# Minibinder variants against Gb|AAF24581.1

The target was Gb|AAF24581.1, from Magnoliopsida.

Target sequence: MATASFRWILQLHRDVPKAARFYAQGLDFSVNVVTLRWAELHSGPIKLALMQSPSNHVAEKGYSSLLSFTVTDINTTVTKLMALGAELDGTIKYEIHGKVAAMKCPDGYMLGLYEAA

Starting binder: SESRFLRLEKKGNKVMETNEELQAIWAEWNRLMAEFESSGSISGTEFVAKVFDFAKKFRTVLDAALAAQ

Predicted complex (target, then binder):
């Protein structure tokens, strides 16, 4: 039986320290680590990762903020989500460390799926 | 607090400035993003795969480097 669990919210920002400060000062997120390129914050059980991206193309495509899930069987999960109206954006990527897919949901937002090796 | 945030930021940035592996990972990421900007043909899955790979690399090396300080 294929299952899915929440992994994290990952956001791409041009200025990571500024974004981290926004969340920490504005919304009371706790900060675990902050660098020019990467930050990790949390609000209770919610994990928020910030990664630097200089690309405007990413923001224009709607890839700048995504919910990420760990799944036990990525092919089964992709099939189930497609039956529910999502689209697989590209083809499933098979990496040494695991398998990855991006799903474009019916309302146009993106989900990230990861199956560990 | 503001002062804890600044201490964390200074520590993190020092590690980024002095760790050659982190610098190499970041350089590769910047090159990839420049290619995405110029190409415009990358799929969402290919993009997310690269993001997850770089996030894992950043996290692993960054955590080790911070622990060594």
């Amino acid at each position: 039986m294929a299952t899915a669990s929440f992994r994290w919210i990952l956001q791409l920002h041009r200025d990571v320290p500024k974004a981290a400060r926004f969340y920490a000062q504005g919304l009371d997120f706790s900060v675990n680590v902050v660098t020019l390129r990467w930050a990790e914050l949390h609000s209770g059980p919610i994990k928020l990762a910030l990664m630097q991206s200089p690309s405007n193309h990413v923001a224009e495509k709607g890839y700048s903020s995504l919910l990420s899930f760990t799944v036990t069987d990525i092919n089964t999960t992709v099939t189930k989500l497609m039956a529910l109206g999502a689209e697989l954006d590209g083809t499933i990527k098979y990496e040494i460390h695991g398998k990855v897919a991006a799903m474009k949901c019916p309302d146009g937002y993106m989900l990230g799926l990861y199956e560990a090796a | 607090s503001e002062s804890r945030f600044l201490r964390l930021e200074k520590k993190g940035n020092k590690v980024m400035e002095t760790n050659e592996e982190l610098q190499a990972i970041w350089a590769e990421w910047n090159r990839l993003m420049a290619e995405f900007e110029s190409s415009g043909s990358i799929s969402g899955t290919e993009f997310v795969a690269k993001v997850f790979d770089f996030a894992k690399k950043f996290r692993t090396v960054l955590d080790a480097a911070l622990a060594a300080q």

All structures and changes in binding described here were computed, not measured.

Candidate 1. With Lys56His in binder helix 3, the target was predicted to be held about as tightly as by the starting design, which remained the incumbent. Lysine only grazed target His97 and Tyr114, whereas histidine packed against His97 and hydrogen-bonded to it. Contacts elsewhere were both gained and lost, and the new bond brought no clear advantage.

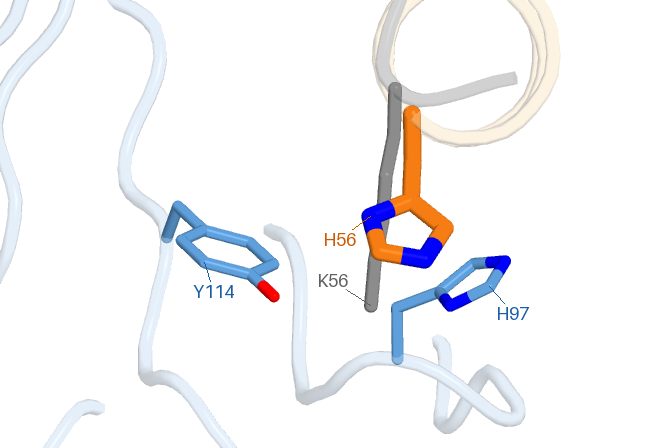
Lys56His beside target His97 and Tyr114, with the old side chain in gray, the new one in orange and target residues in blue. In every panel, a dashed line is a polar contact in that particular model; the text goes by what most predictions agree on, which may be fewer bonds.

Candidate 2. The Asn13Thr variant's predicted affinity stayed level with the incumbent's. This helix 1 position lost its hydrogen bond to the backbone of target Leu36 but still packed against that residue, suggesting that the bond contributed little.

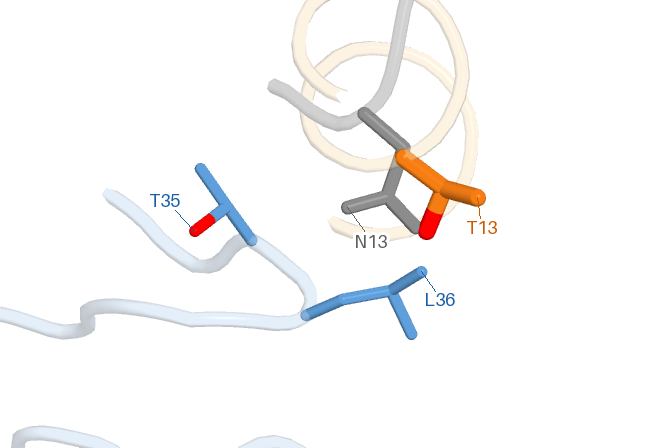
Asn13Thr beside target Thr35 and Leu36.

Candidate 3. Set against the incumbent, Asp63His showed superior computed binding and was carried forward. The aspartate in helix 3 had no steady partner, while histidine hydrogen-bonded to target Glu40. Nearby, binder Leu66 gained packing against target Val33. Replacing a negative charge near a glutamate with a hydrogen-bond donor probably accounted for the gain.

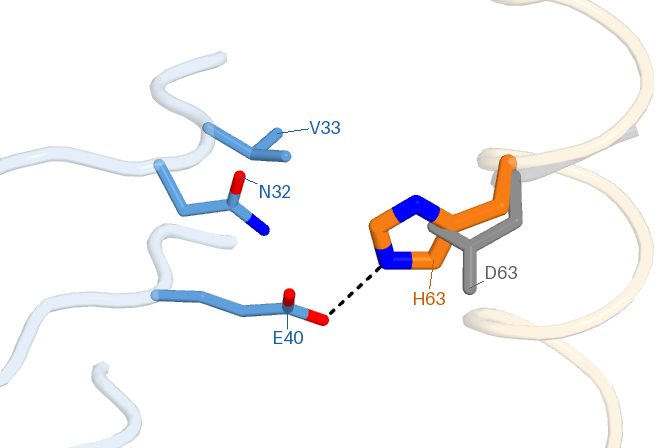
Asp63His beside target Asn32, Val33 and Glu40.

Candidate 4. His63Asn was assessed, and the binder was predicted to underperform the new incumbent. Asparagine scarcely reached target Glu40, and the hydrogen bond was gone. Like aspartate, it is shorter than histidine, so reach seemed to matter here.

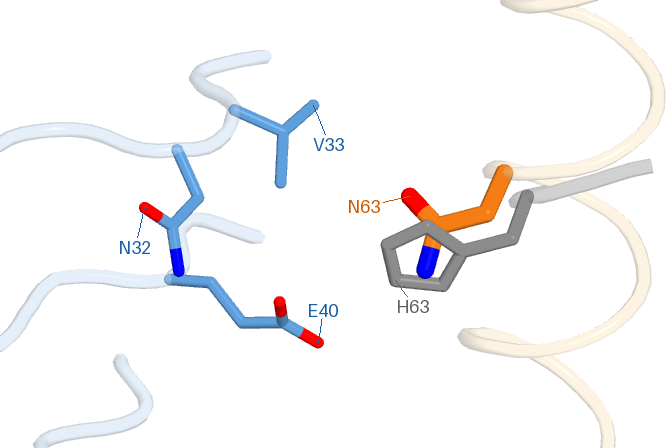
His63Asn beside target Asn32, Val33 and Glu40.

Candidate 5. Modeling suggested that Leu62Lys greatly loosened binding. The leucine in helix 3 had rested against target Thr35. The variant could not be placed on the target with confidence, so its contacts were unknown, although putting a charge into a packed site was a plausible cost.

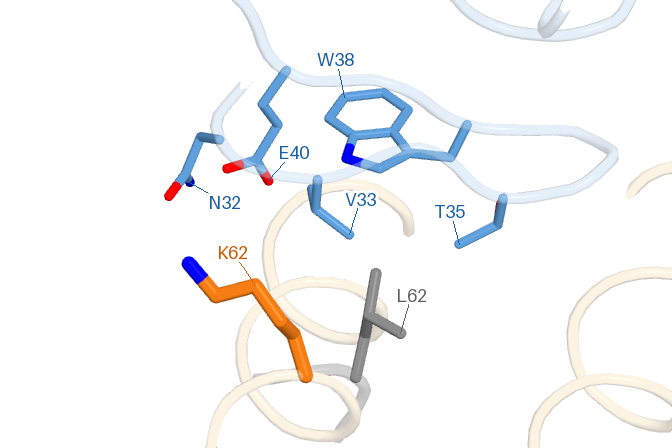
Leu62Lys beside target Val33, Thr35, Trp38 and Glu40.

Candidate 6. The predicted effect of Trp26Arg was to weaken binding. From helix 2, tryptophan had lain against target Arg37, Met51 and Gln52. Arginine kept only the Arg37 contact and brought two positive charges together. Repulsion and reduced packing probably outweighed the contacts gained elsewhere.

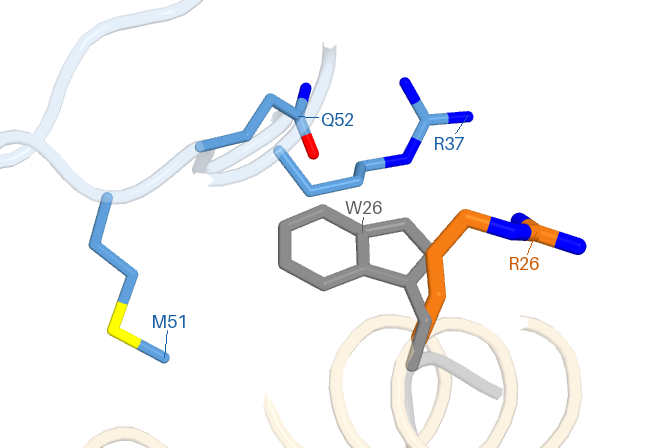
Trp26Arg beside target Arg37, Met51 and Gln52.

Candidate 7. Were Val48Tyr adopted, the target would be expected to be held about equally tightly, so the incumbent stayed. The valine in helix 3 touched target Tyr63, Leu66, Val100 and Ala102. Tyrosine kept Leu66 and Val100, reached target Gly112 and hydrogen-bonded to target Ser68. Binder Phe52 lost those last two partners, so one ring apparently took over contacts from the other.

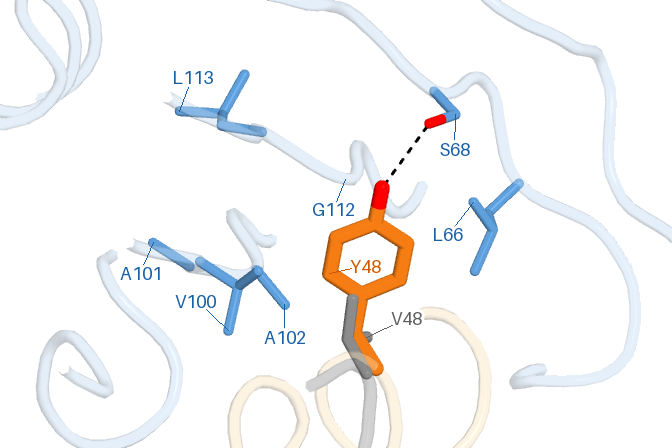
Val48Tyr beside target Leu66, Ser68, Val100, Ala102 and Gly112.

Candidate 8. The Gly44Lys variant's predicted affinity sank below the incumbent's. Glycine, early in helix 3, had made a backbone hydrogen bond to target Asp89. Lysine leaned on target Tyr63 instead, and binder Thr45 lost its backbone-to-backbone bond with Asp89 and some packing. The lack of a side chain probably let the two chains approach closely.

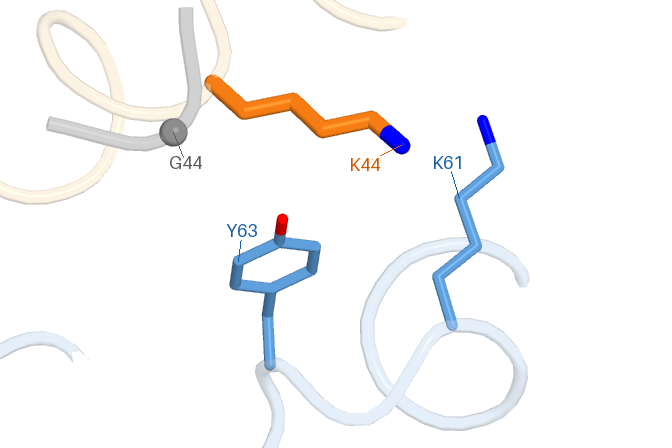
Gly44Lys beside target Lys61 and Tyr63, with the old binder laid onto the new pose.

Candidate 9. Compared with the incumbent, Met16Leu had superior modeled binding and took its place. Methionine in helix 1 had touched target Thr35 and Arg37, and leucine kept both while adding Leu36. Binder His63 also gained packing against target Glu40. The branched, less flexible leucine may have fitted this target loop more snugly.

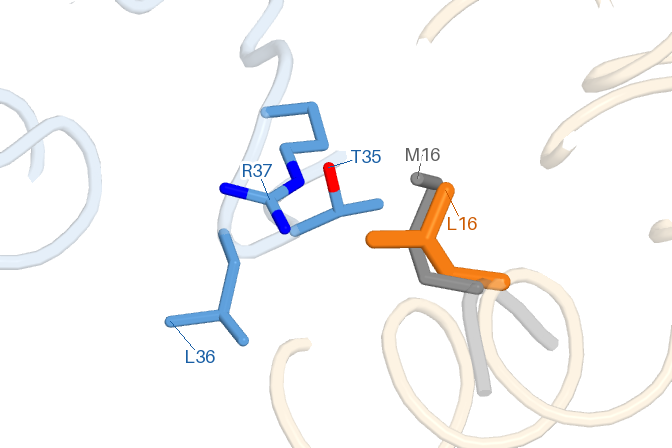
Met16Leu beside target Thr35, Leu36 and Arg37.

Candidate 10. On assessment, Thr45Lys underperformed the incumbent in predicted binding. Threonine in helix 3 had hydrogen-bonded to the backbones of target Asp89 and Ala102 and packed against Ile92, Lys93 and Ala101. Lysine merely brushed target Asp89 and Gly90, and binder Gly44 lost its own bond to Asp89. A long, charged chain apparently could not replace a compact hydroxyl-bearing one.

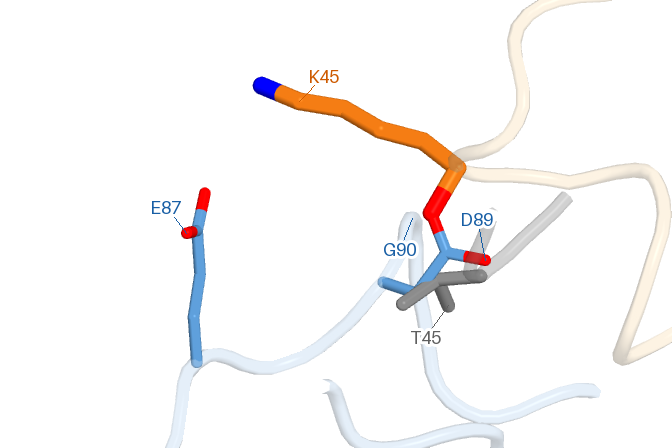
Thr45Lys beside target Glu87, Asp89 and Gly90, with the old binder laid onto the new pose.

Candidate 11. The modeled complex suggested that Val48Glu loosened binding sharply. Of valine's target partners, glutamate retained only Ala102. Binder Val51 and Phe52 also lost contact with target Leu10 and Val100, respectively. Since the larger tyrosine had been tolerated, charge on a hydrophobic surface was a likelier cause than size.

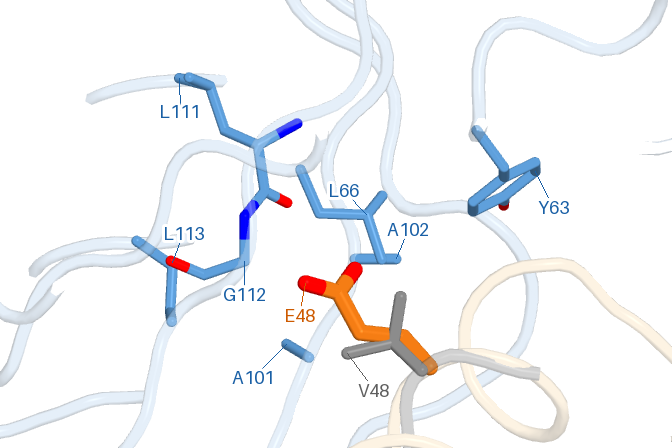
Val48Glu beside target Tyr63, Leu66, Ala102 and Gly112.

Candidate 12. What Phe5Pro did to computed binding was weaken it. The ring in helix 1 had covered target Ala20, Arg21, Val31 and Val34, whereas proline only skimmed Val34. Binder Glu2 also lost its salt bridge to target Arg21 and its hydrogen bond to target Gln25. Proline offered less surface and, lacking a backbone amide hydrogen, may have disturbed the helix.

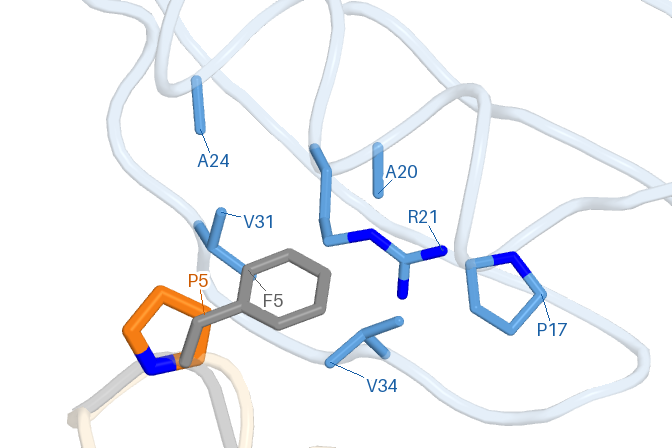
Phe5Pro beside target Ala20, Arg21, Val31 and Val34.

Candidate 13. With Lys56Met, the target was expected to be held far more weakly. Lysine had hardly met target Tyr114, while methionine settled against target Trp8, and binder Val51 lost contact with target Leu10. These shifts did not explain so large a drop, although the tolerance of histidine hinted at a preference for polar residues.

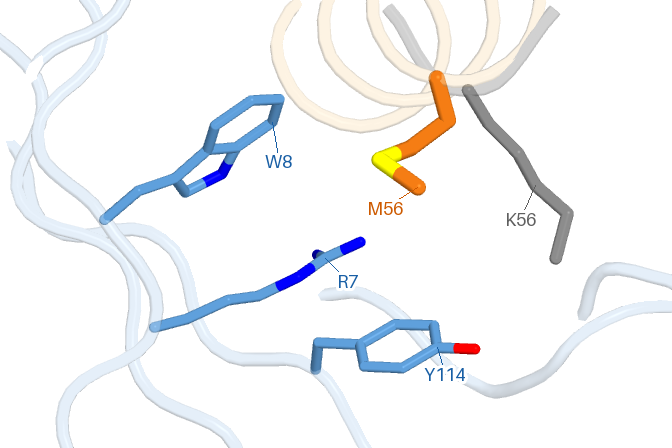
Lys56Met beside target Arg7, Trp8 and Tyr114.

Candidate 14. The Phe47Trp variant's predicted affinity fell below the incumbent's. Tryptophan in helix 3 kept phenylalanine's contacts with target Val58 and Tyr63, added target Leu12 and hydrogen-bonded to the Tyr63 backbone. Binder Val48, however, lost its contact with Tyr63. The larger ring may have crowded its neighbor, but the contacts alone did not account for the result.

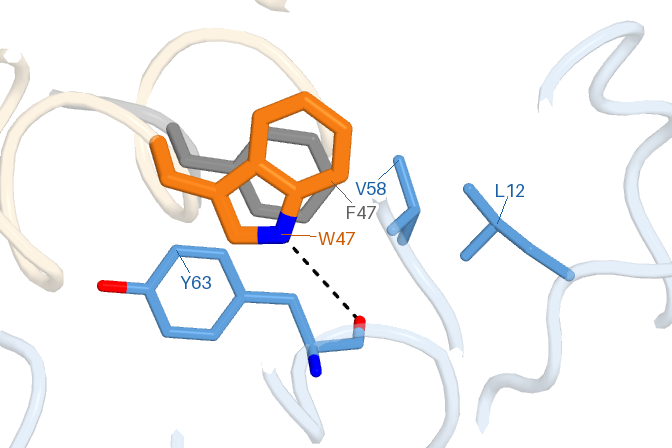
Phe47Trp beside target Leu12, Val58 and Tyr63.

Candidate 15. Set against the incumbent, Trp29His was superior in predicted binding and was carried forward. Both side chains packed against target Met51 from helix 2. Further along, binder Met33 gained contacts with target Met51 and Ser53, and binder Glu37 made a backbone hydrogen bond to target His57, while helix 3 lost some packing. The smaller ring may have let helix 2 settle closer.

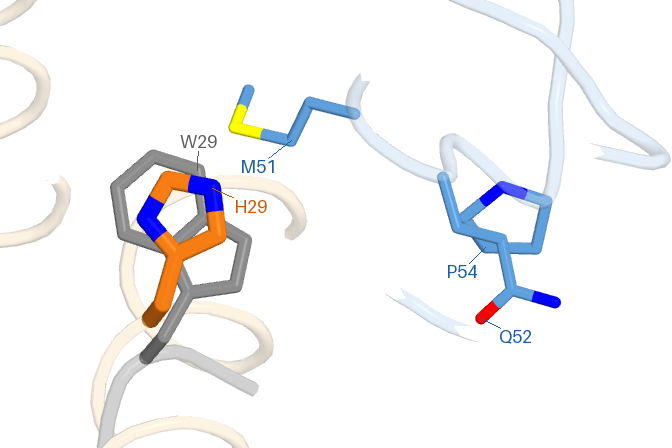
Trp29His beside target Met51, Gln52 and Pro54.

Candidate 16. Arg59Tyr was assessed, and the binder was predicted to underperform the new incumbent by a wide margin. Arginine in helix 3 had packed against target Trp38 and Glu40 and formed a salt bridge with the latter. Tyrosine kept only the Glu40 packing. Losing both the charge pair and the tryptophan contact was the likely cause.

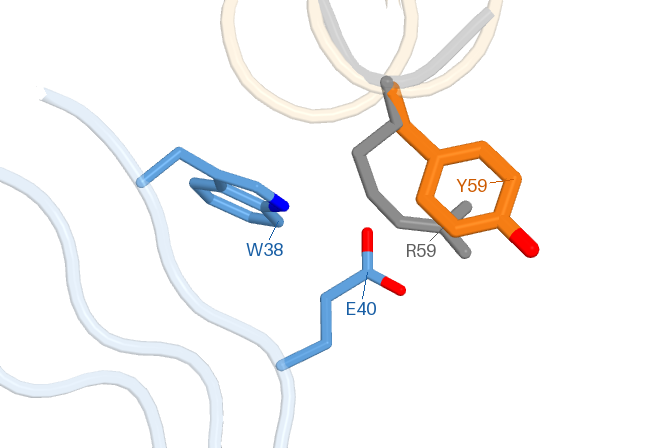
Arg59Tyr beside target Trp38 and Glu40.

Candidate 17. The modeled complex suggested that Phe5Tyr left binding essentially unchanged, and the mutation was not kept. Tyrosine preserved most of the ring's packing, apart from target Ala24, and hydrogen-bonded to the backbone of target Pro17. Hydrogen bonds lost by binder Glu2 and Glu37 may have offset that addition.

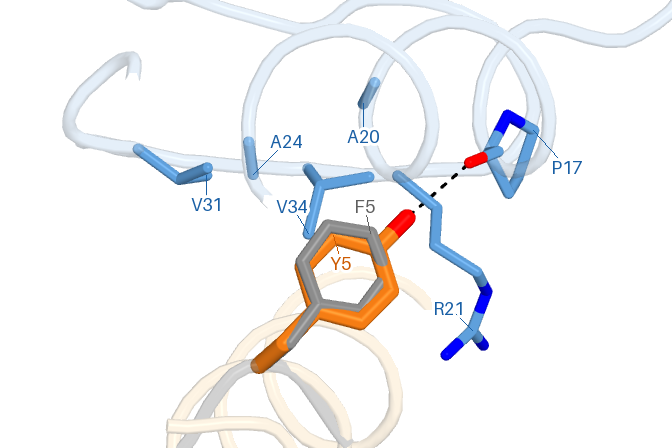
Phe5Tyr beside target Pro17, Ala20, Arg21, Ala24, Val31 and Val34.

Candidate 18. The predicted effect of Asn13Trp was to leave binding about as it was, and the incumbent stayed. Tryptophan packed against target Leu36 but gave up the hydrogen bond to its backbone and the contact with target Thr35. As with threonine, the bond appeared dispensable.

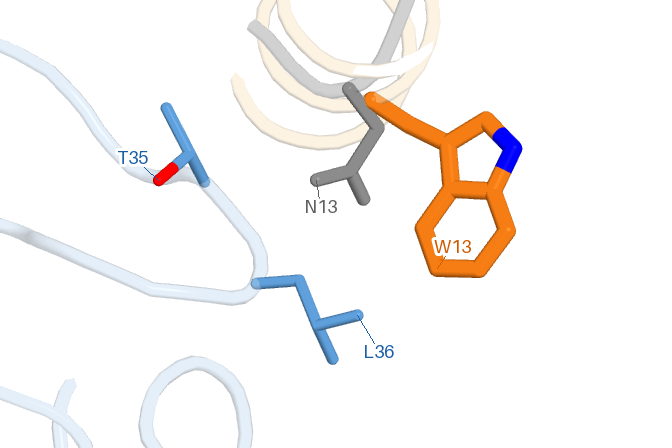
Asn13Trp beside target Thr35 and Leu36.

The best design overall was candidate 15, which combined Asp63His, Met16Leu and Trp29His. It was predicted to bind far better than the starting design, with a confidently modeled interface.

Final binder: SESRFLRLEKKGNKVLETNEELQAIWAEHNRLMAEFESSGSISGTEFVAKVFDFAKKFRTVLHAALAAQ

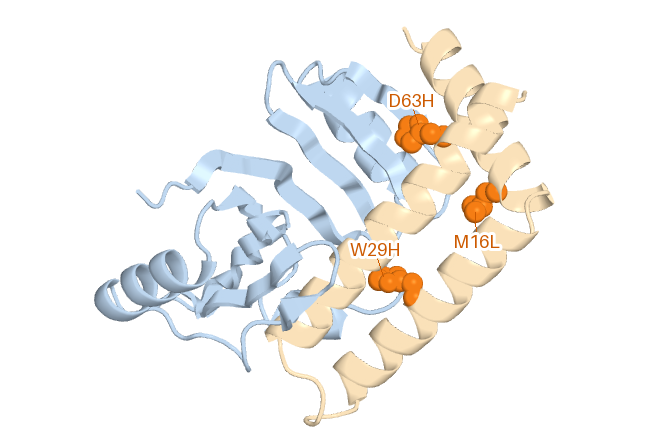
The final complex, with the target in pale blue, the binder in pale orange and side chains that differ from the start as orange spheres.

On binder helix 3, the predictions favored small Gly44 and Thr45 for hydrogen bonding to target Asp89, and uncharged packing residues at 47, 48 and 62, with phenylalanine preferred to tryptophan at 47. Binder Phe52 also packed broadly but was never varied. Target Glu40 was best served by a positive charge at binder position 59 and a donor with histidine's reach at 63.

On the other binder helices, the predictions favored aromatic rings at 5 and 26, leucine at 16 and histidine over tryptophan at 29, while position 13 tolerated both small and large replacements. They argued against glutamate at 48, lysine at 44, 45 or 62, proline at 5, methionine at 56, and a positive charge at 26 facing target Arg37.